Our target is an SGNH hydrolase-type esterase domain-containing protein from Actinomycetes.

Here is its sequence, possibly a single domain: MQTKLSRRGALLSGALAVAGIALGRTPAVAAVPGESNGGVRIMPLGDSITDGYTPYPGGYRVRLWQLLTAGGYTIDFVGSQTNGPAELGDHDHEGHPGWRIDQLDANIATWLGQSDPRTILLLIGTNDLNQNHDIANAPARLSGLIDHIQALKPQSFLFVATIPPQSNATLEARVEAYNAAIPSVVAQKGPHVRLVKMYNALTTADLADGIHPTKAGYDKMAAVWYDALRAVPAALAPLHATHATAPTGS

And here is the starting minibinder: MTLEERMQELMEQLKAAEAAGDLERQIRINIEILQAGQEGGASYEFLYNFIRVLTIQVEGDEIPEELIDRLMELQEEYNQRYREARRAAAQ

Backbone model:
């Protein structure tokens, strides 16, 4: 049975759980092996909405995995983070709860070097807006992050999503202004950078707490990602193992 | 002060901060409780999940930038230790 808690009540409930463990015993650490099937490497990149831990661990990645698998694609989700339910076949991702655009940008070289993704699913900006972090320049920061990714991985595909709506009217006004700038940012970046109109797929009825999607909301997001990926078949195909090298004259 | 006494005091302080509507103090006390949990032997899986939930639950509120930075630092530390514990157990 699922109990719905207020955000403040969850803070107290979490603290009670920690106190119980600290005073009682150390839980055994279960082994969770790394995951790879040699498939096309796709990096889910973003914040808590990519992570999905609460209220729905794995977020949109759960249904997206199912859609891709059922569609006959062999996919390897990649990233330094791991979570999600058993039915998510690959738990790796680069979603970082609470993170802003600048924080992703500061780490992106390391993550791209470690994971070497063919395709990146970027959804970011919610926390820039919610933390009131130089909001006027959030689109410029997004543009800079996109440029950074392109410089590091010029042959990778980058899908850049508009962010979901929020129930708070002040935050929603910020969301609308930020999202309105994204098409122009993406249009400047060339054919490997694709706009994904994620905002339009959701309403506030799809939110569990006014910010984070319900399971149904995440499933809608997965469908949007799936359609966007299928529209670019190269994003779901491996890069050729041999590159055109200069013809040998030796 | 024993770990049990310290934890009880922190829980009383947290209840008071909640009643006062003092979000900044609630977050700081939760971090102290998390650190006490670590001292008491809580797993890095649990600690990492706790700090992620805490961060998610304060999204949408304005809190001091240094507190945001502290939450991010704890996330990275506990994620690293959790991954290390997983690798050790997997072999």
């Amino acid at each position: 049975m699922q109990t719905k808690l207020s955000r403040r009540g969850a803070l107290l409930s979490g603290a009670l759980a920690v106190a119980g463990i600290a005073l009682g015993r150390t839980p055994a650490v279960a082994a969770v092996p790394g995951e790879s099937n040699g498939g096309v490497r796709i990096m889910p990149l973003g914040d808590s909405i990519t992570d999905g831990y609460t209220p729905y661990p794995g977020g949109y990645r759960v249904r997206l995995w199912q859609l891709l698998t059922a569609g006959g694609y062999t996919i390897d989700f990649v990233g330094s983070q791991t979570n999600g339910p058993a039915e998510l076949g690959d738990h790796d991702h680069e979603g970082h709860p609470g993170w802003r655009i600048d924080q992703l940008d500061a780490n992106i070289a390391t993550w791209l070097g470690q994971s070497d993704p063919r395709t990146i699913l970027l959804l970011i900006g919610t926390n820039d807006l919610n933390q009131n972090h130089d909001i006027a320049n959030a689109p410029a920061r997004l543009s800079g992050l996109i440029d950074h990714i392109q410089a590091l991985k010029p042959q990778s595909f980058l899908f850049v999503a508009t962010i979901p709506p929020q129930s708070n009217a002040t935050l929603e006004a910020r969301v609308e202004a930020y999202n309105a700038a994204i098409p122009s940012v993406v249009a400047q970046k060339g054919p490997h950078v694709r706009l994904v109109k994620m905002y339009n797929a959701l309403t506030t009825a799809d939110l569990a707490d006014g910010i984070h999607p319900t399971k149904a909301g995440y499933d809608k997001m997965a469908a949007v990602w799936y359609d966007a990926l299928r529209a670019v078949p190269a994003a779901l195909a491996p890069l050729h193992a041999t590159h055109a090298t200069a013809p040998t004259g030796s | 002060m024993t770990l049990e006494e310290r934890m009880q005091e922190l829980m009383e302080q947290l209840k008071a901060a909640e009643a006062a509507g003092d979000l900044e103090r609630q977050i700081r006390i939760n971090i102290e409780i998390l650190q006490a949990g670590q001292e008491g032997g809580a797993s890095y899986e649990f600690l990492y999940n706790f700090i992620r939930v805490l961060t998610i639950q304060v999204e949408g509120d304005e809190i001091p930038e240094e507190l945001i930075d502290r939450l991010m630092e704890l996330q990275e530390e506990y994620n690293q230790r959790y991954r290390e514990a997983r690798r050790a157990a997997a072999q």

Every structure and binding effect I describe is inferred by computation, not observed.

We begin with Val53Ala in the binder's third helix and Gln75Phe in its fourth. The starting design has no reliable pose, so neither old residue has known partners. The predicted verdict is a loss. The variant has no reliable pose either, so contacts offer no explanation.

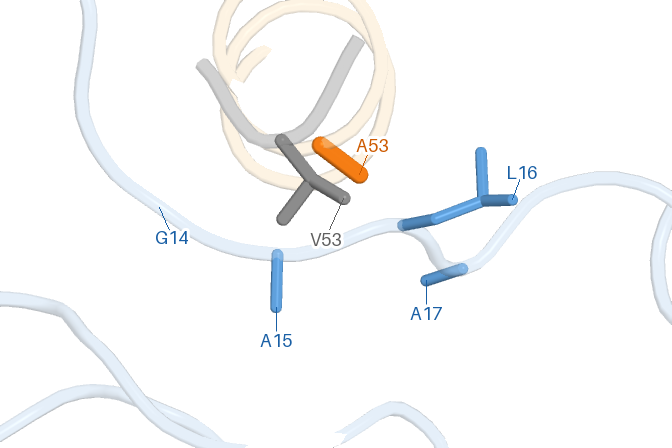
Val53Ala near target Gly14 to Ala17, with the old binder overlaid on the new pose, the old side chain gray, the new orange and the target blue. Each close-up shows one of several predicted models, with close polar atoms joined by dashes; a bond that most other predictions lack is treated as absent in the text.

Again from the start, take Ala36Val in helix two and Asn49Trp in helix three. This pair leaves predicted binding about where it was. Val36 only grazes the target's Ala22, and Trp49 its Gly14, probably too lightly to matter.

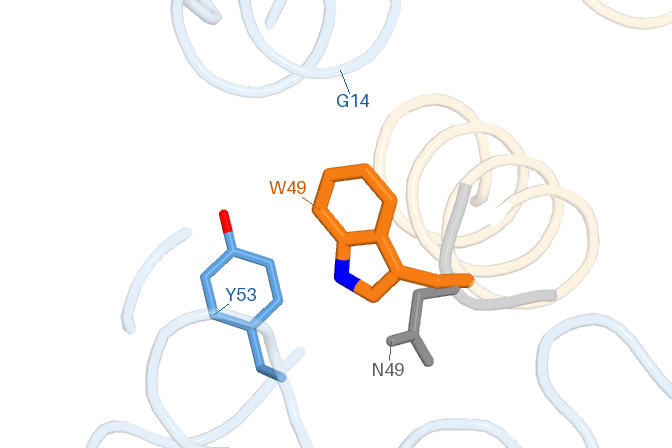
Asn49Trp with target Gly14 and Tyr53.

Next is Gly37Leu, in helix two, also without known partners. Predicted affinity rises, and this design becomes the current lead. Leu37 makes no lasting target contact, so the benefit may be indirect: leucine favors a helix more than glycine does.

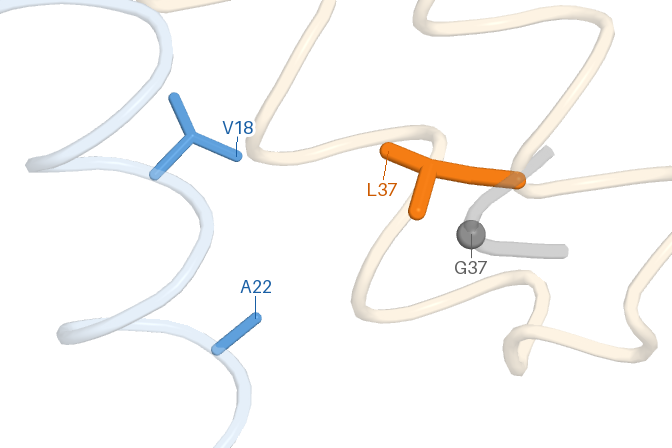
Gly37Leu with target Val18 and Ala22.

Leu54Met changes a helix-three residue that brushes the target's Leu11. The computed verdict is a loss. The pose becomes uncertain, perhaps because flexible methionine supports the helix packing less well.

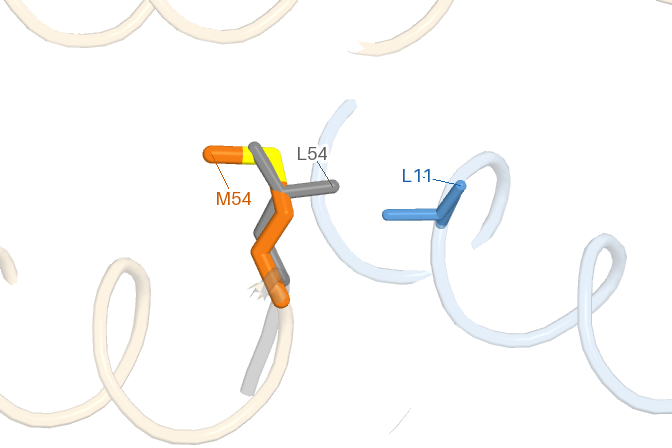
Leu54Met with target Leu11.

Now consider Gln75Phe alone. In the current lead, Gln75 lies against the target's Pro97 and hydrogen-bonds to its backbone. The substitution greatly weakens the predicted interaction, and no dependable pose remains. Phenylalanine cannot donate that hydrogen bond, a likely reason.

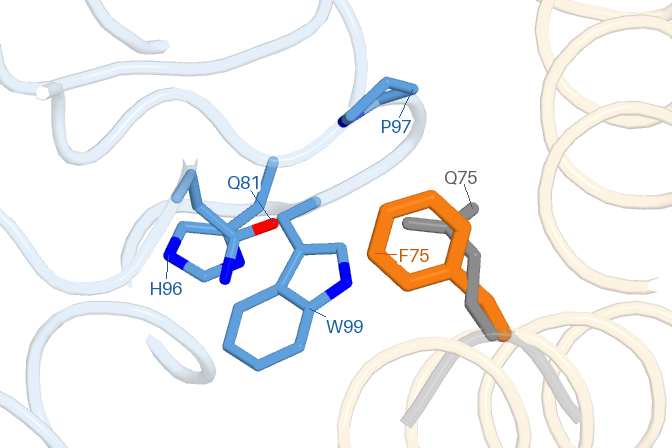
Gln75Phe overlaid on the earlier pose, with target Gln81, His96, Pro97 and Trp99.

Ile27Val shortens a helix-two residue with no steady target partner. Predicted affinity falls, and the pose is unresolved. Contacts don't explain this, though the missing methyl group might loosen the binder's own packing.

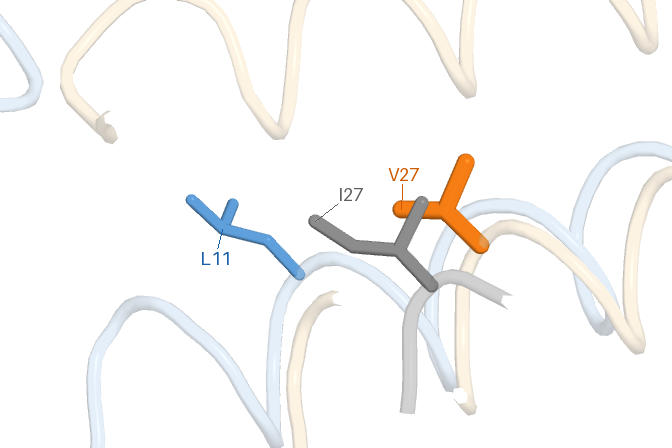
Ile27Val with target Leu11.

Then come Leu23Met and Asn49His. Leu23, in helix two, rests on the target's Arg8, while Asn49 skims its Val18 and Ala22. The predicted verdict is a large loss. Without a trustworthy pose, we cannot say which substitution is responsible.

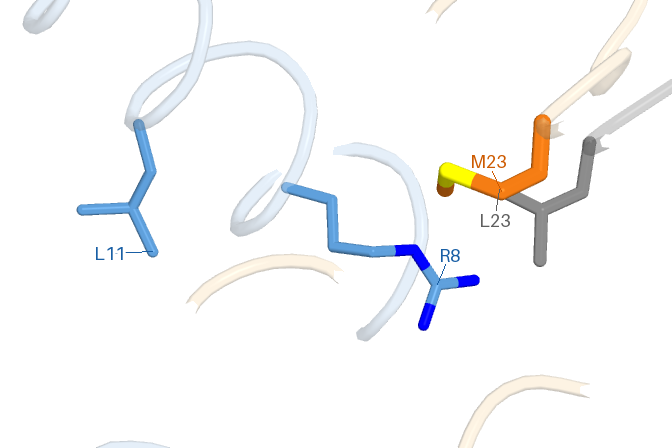
Leu23Met with target Arg8 and Leu11.

Glu62Asp comes with Gln75Arg. Glu62, in a binder loop, hydrogen-bonds to the target's Asn132 and forms a salt bridge with its Arg174, while Gln75 holds the Pro97 backbone. Together they sharply weaken the modelled interaction, leaving no reliable pose. Aspartate may fall short, or arginine may fit poorly where glutamine sat.

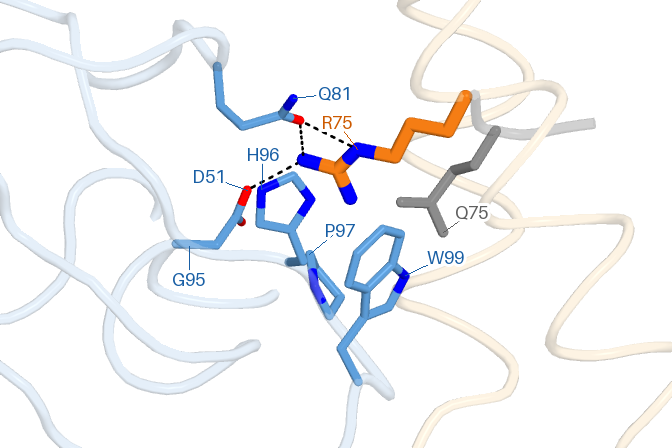
Gln75Arg with target Asp51, Gln81, Gly95, His96, Pro97 and Trp99.

Val53Glu and Gln57Tyr both sit in helix three. Val53 touches the target's Val18, and Gln57 has a backbone hydrogen bond with its Arg7. Predicted affinity rises greatly, and both substitutions enter the current lead. Glu53 hydrogen-bonds to target Thr54. Tyr57 lies against target Ala10, Asp209 and Ile211 and hydrogen-bonds to Asp209, plausibly a good use of a ring tipped with a hydroxyl. The binder also shifts, giving up contacts with target Leu12 and Gln81 as its loop engages Asn130, Gln131 and Asn132, so neither substitution gets sole credit.

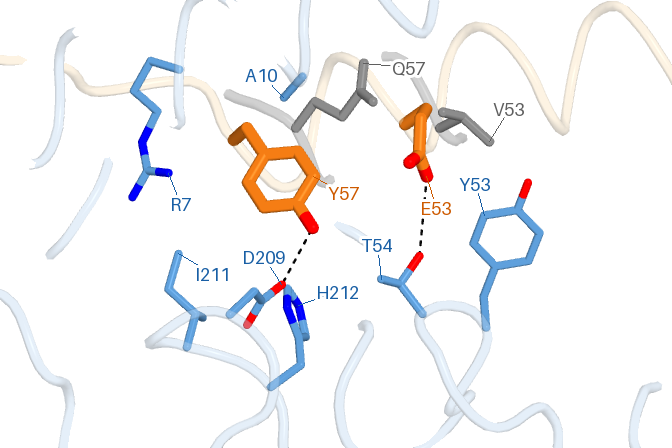
Gln57Tyr and Val53Glu with target Arg7, Ala10, Tyr53, Thr54, Asp209, Ile211 and His212.

Ile68Val trims a helix-four residue resting on the target's Gln131. The computed verdict is a large loss. Valine still reaches Gln131, but the pose moves: Tyr57 loses its hydrogen bond to target Asp209 and its packing on Ile211, and binder Val58 leaves Gln131. Isoleucine's extra bulk seems to hold that arrangement in place.

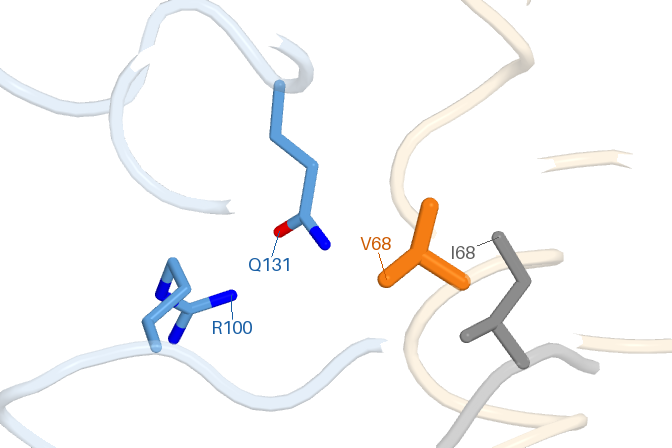
Ile68Val with target Arg100 and Gln131.

Now take Glu59Asp and Glu76Leu. Glu59, in the loop, forms a salt bridge with the target's Arg7, and Glu76, in helix four, lies on its Trp99. The pair strengthens the predicted interaction and is carried forward. Asp59 merely grazes target Asn130, while Leu76 stays on Trp99, where a nonpolar side chain probably suits the ring better. Binder Glu53 also switches its hydrogen bond from target Thr54 to Tyr53, so the cause may be shared.

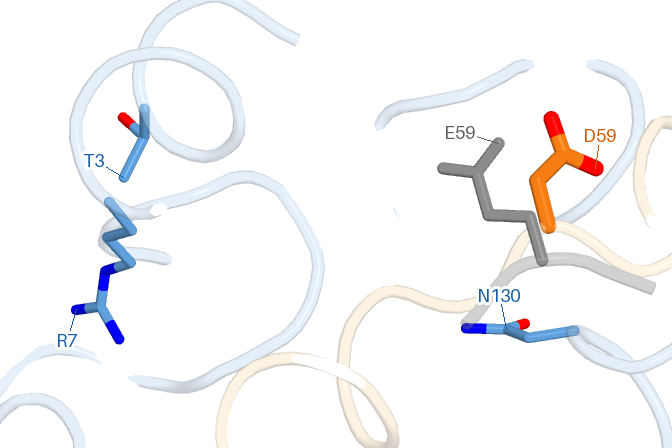
Glu59Asp with target Thr3, Arg7 and Asn130.

Val58Ala and Glu62Gln are both in the loop. Val58 sits against the target's Gln131, and Glu62 by now has no steady partner. Predicted affinity falls steeply. Ala58 only skims target Asn130 and Gln131, and Gln62 finds no partner, so the lost valine packing is the likelier cause.

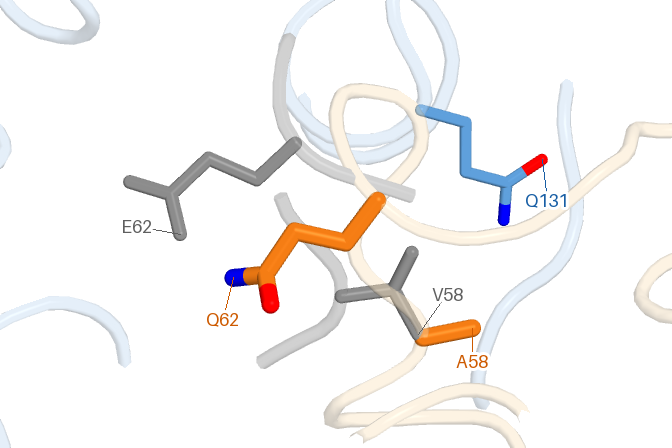
Val58Ala and Glu62Gln with target Gln131.

Next, Glu62Gln is paired with Asn30Asp in helix two. Neither old residue holds the target steadily. The predicted verdict is a gain, and both join the current lead. Asp30 forms a salt bridge with the target's Arg8, as binder Glu18 now does, while Gln62 stays unengaged. Binder Leu14 also meets Arg8, and Ile33 meets target Leu12. Charge pairing around Arg8 probably helps, although the substitutions are not separated.

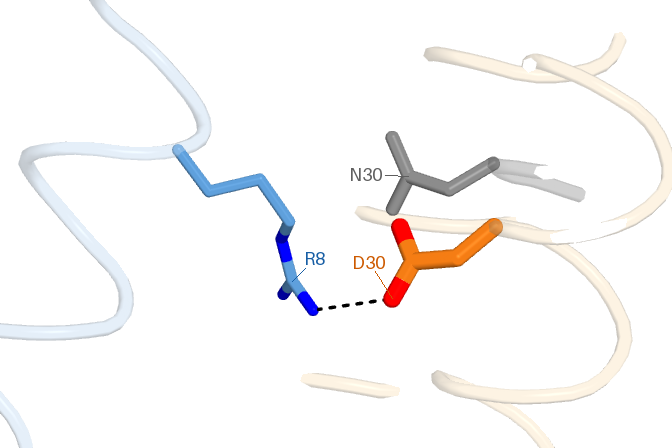
Asn30Asp with target Arg8.

Consider Phe46Ala with Asp69Leu. Phe46, in helix three, covers the target's Ala15, and Asp69, in helix four, forms a salt bridge with its Arg100. The pair greatly weakens the predicted interaction, and the pose is no longer dependable. Removing either the ring or the charge could be responsible.

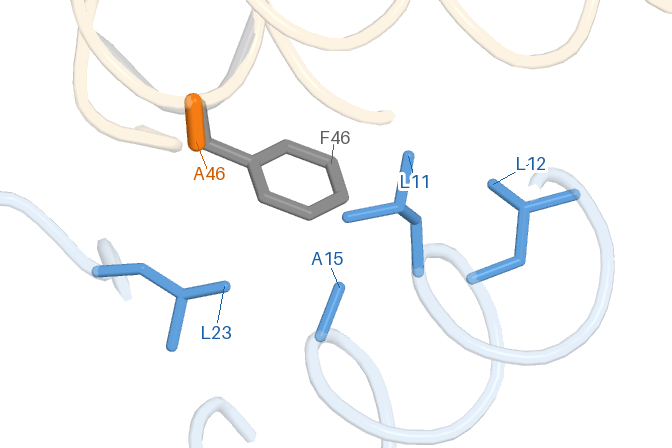
Phe46Ala overlaid on the earlier pose, with target Leu11, Leu12, Ala15 and Leu23.

Ile56Gln changes a helix-three residue nestled against the target's Tyr53, Pro97 and His212. Predicted affinity falls. Glutamine keeps the last two, adds target Ser48 and hydrogen-bonds to Thr54, but loses Tyr53. These ring-shaped neighbors seem to prefer nonpolar packing to another hydrogen bond.

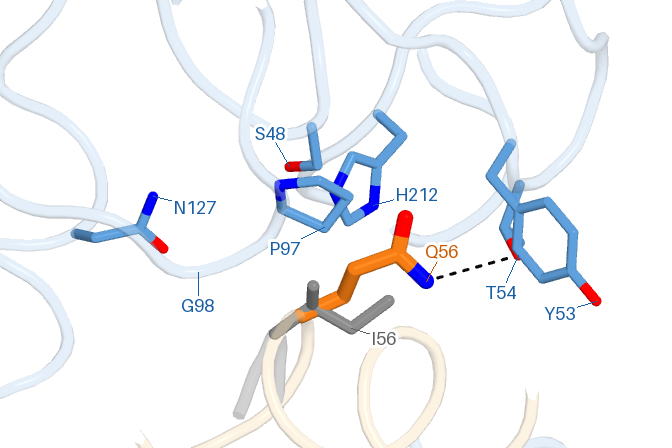
Ile56Gln with target Ser48, Tyr53, Thr54, Pro97, Gly98, Asn127 and His212.

Glu53His comes with Asn79Ser. Glu53 touches the target's Leu11, forms a salt bridge with its Arg7 and hydrogen-bonds to its Tyr53. Asn79, in helix four, hydrogen-bonds to target Gln81. The computed verdict is a large loss. His53 still touches Arg7 and Tyr53 and bonds to the target's Lys4 backbone, but the salt bridge is gone, and Ser79 hardly reaches Gln81. Both lost interactions may contribute.

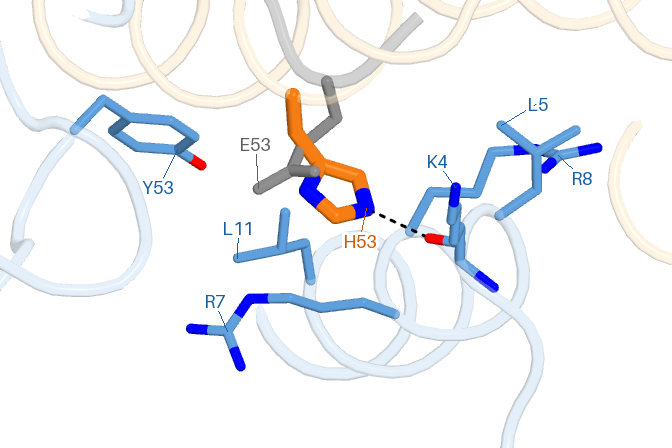
Glu53His with target Lys4, Leu5, Arg7, Arg8, Leu11 and Tyr53.

Glu45Pro and Phe50Trp are both in helix three. Glu45 leans on the target's Thr26, and Phe50 on its Arg8 and Leu12. These substitutions weaken the modelled interaction. Pro45 touches target Val29 instead, Trp50 keeps only Leu12, and binder Leu14 also loses Arg8. The larger ring may disturb packing there, or proline may distort the helix.

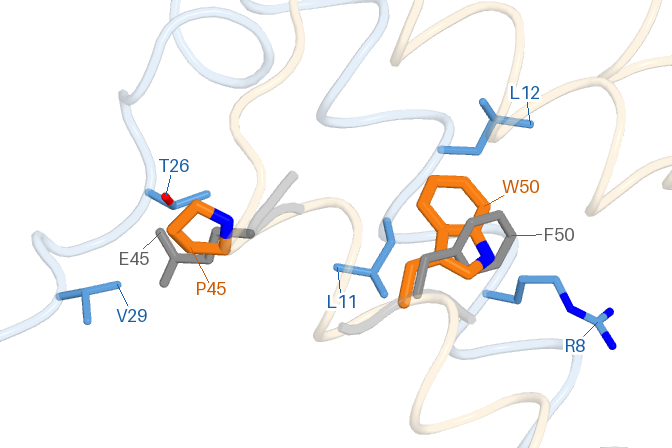
Phe50Trp and Glu45Pro with target Arg8, Leu11, Leu12, Thr26 and Val29.

The best design therefore carries Asn30Asp, Gly37Leu, Val53Glu, Gln57Tyr, Glu59Asp, Glu62Gln and Glu76Leu. It has a confidently modelled interface and is predicted to bind far better than the start.

Here is its sequence: MTLEERMQELMEQLKAAEAAGDLERQIRIDIEILQALQEGGASYEFLYNFIRELTIYVDGDQIPEELIDRLMELQLEYNQRYREARRAAAQ

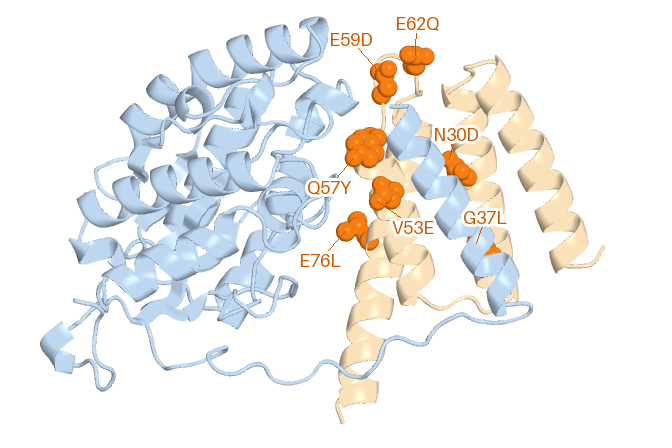
The final complex, with the target pale blue, the binder pale orange and the substituted side chains as orange spheres.

So what does this target want? The predictions favor acidic binder residues facing its arginines: Glu53 at Arg7, Glu18 and Asp30 at Arg8, Asp61 at Arg174 and Asp69 at Arg100. They favor nonpolar packing from Phe46 and Phe50 on the target's Ala15 and Leu12, Ile56 among its Tyr53, Pro97 and His212, Val58 and Ile68 on its Gln131, and Leu76 on its Trp99. They also favor well-placed hydrogen bonds, from Tyr57 to target Asp209, Gln75 to the Pro97 backbone and Asn79 to Gln81. Away from direct contact, they prefer leucine at 37 and isoleucine at 27.

Many of these preferences rest on paired substitutions or on modelled contacts alone. The clearest predicted warnings come from single substitutions in the binder: avoid shortening Ile68 or Ile27, making Ile56 polar, swapping Leu54 for methionine, or replacing the amide of Gln75 with a nonpolar ring.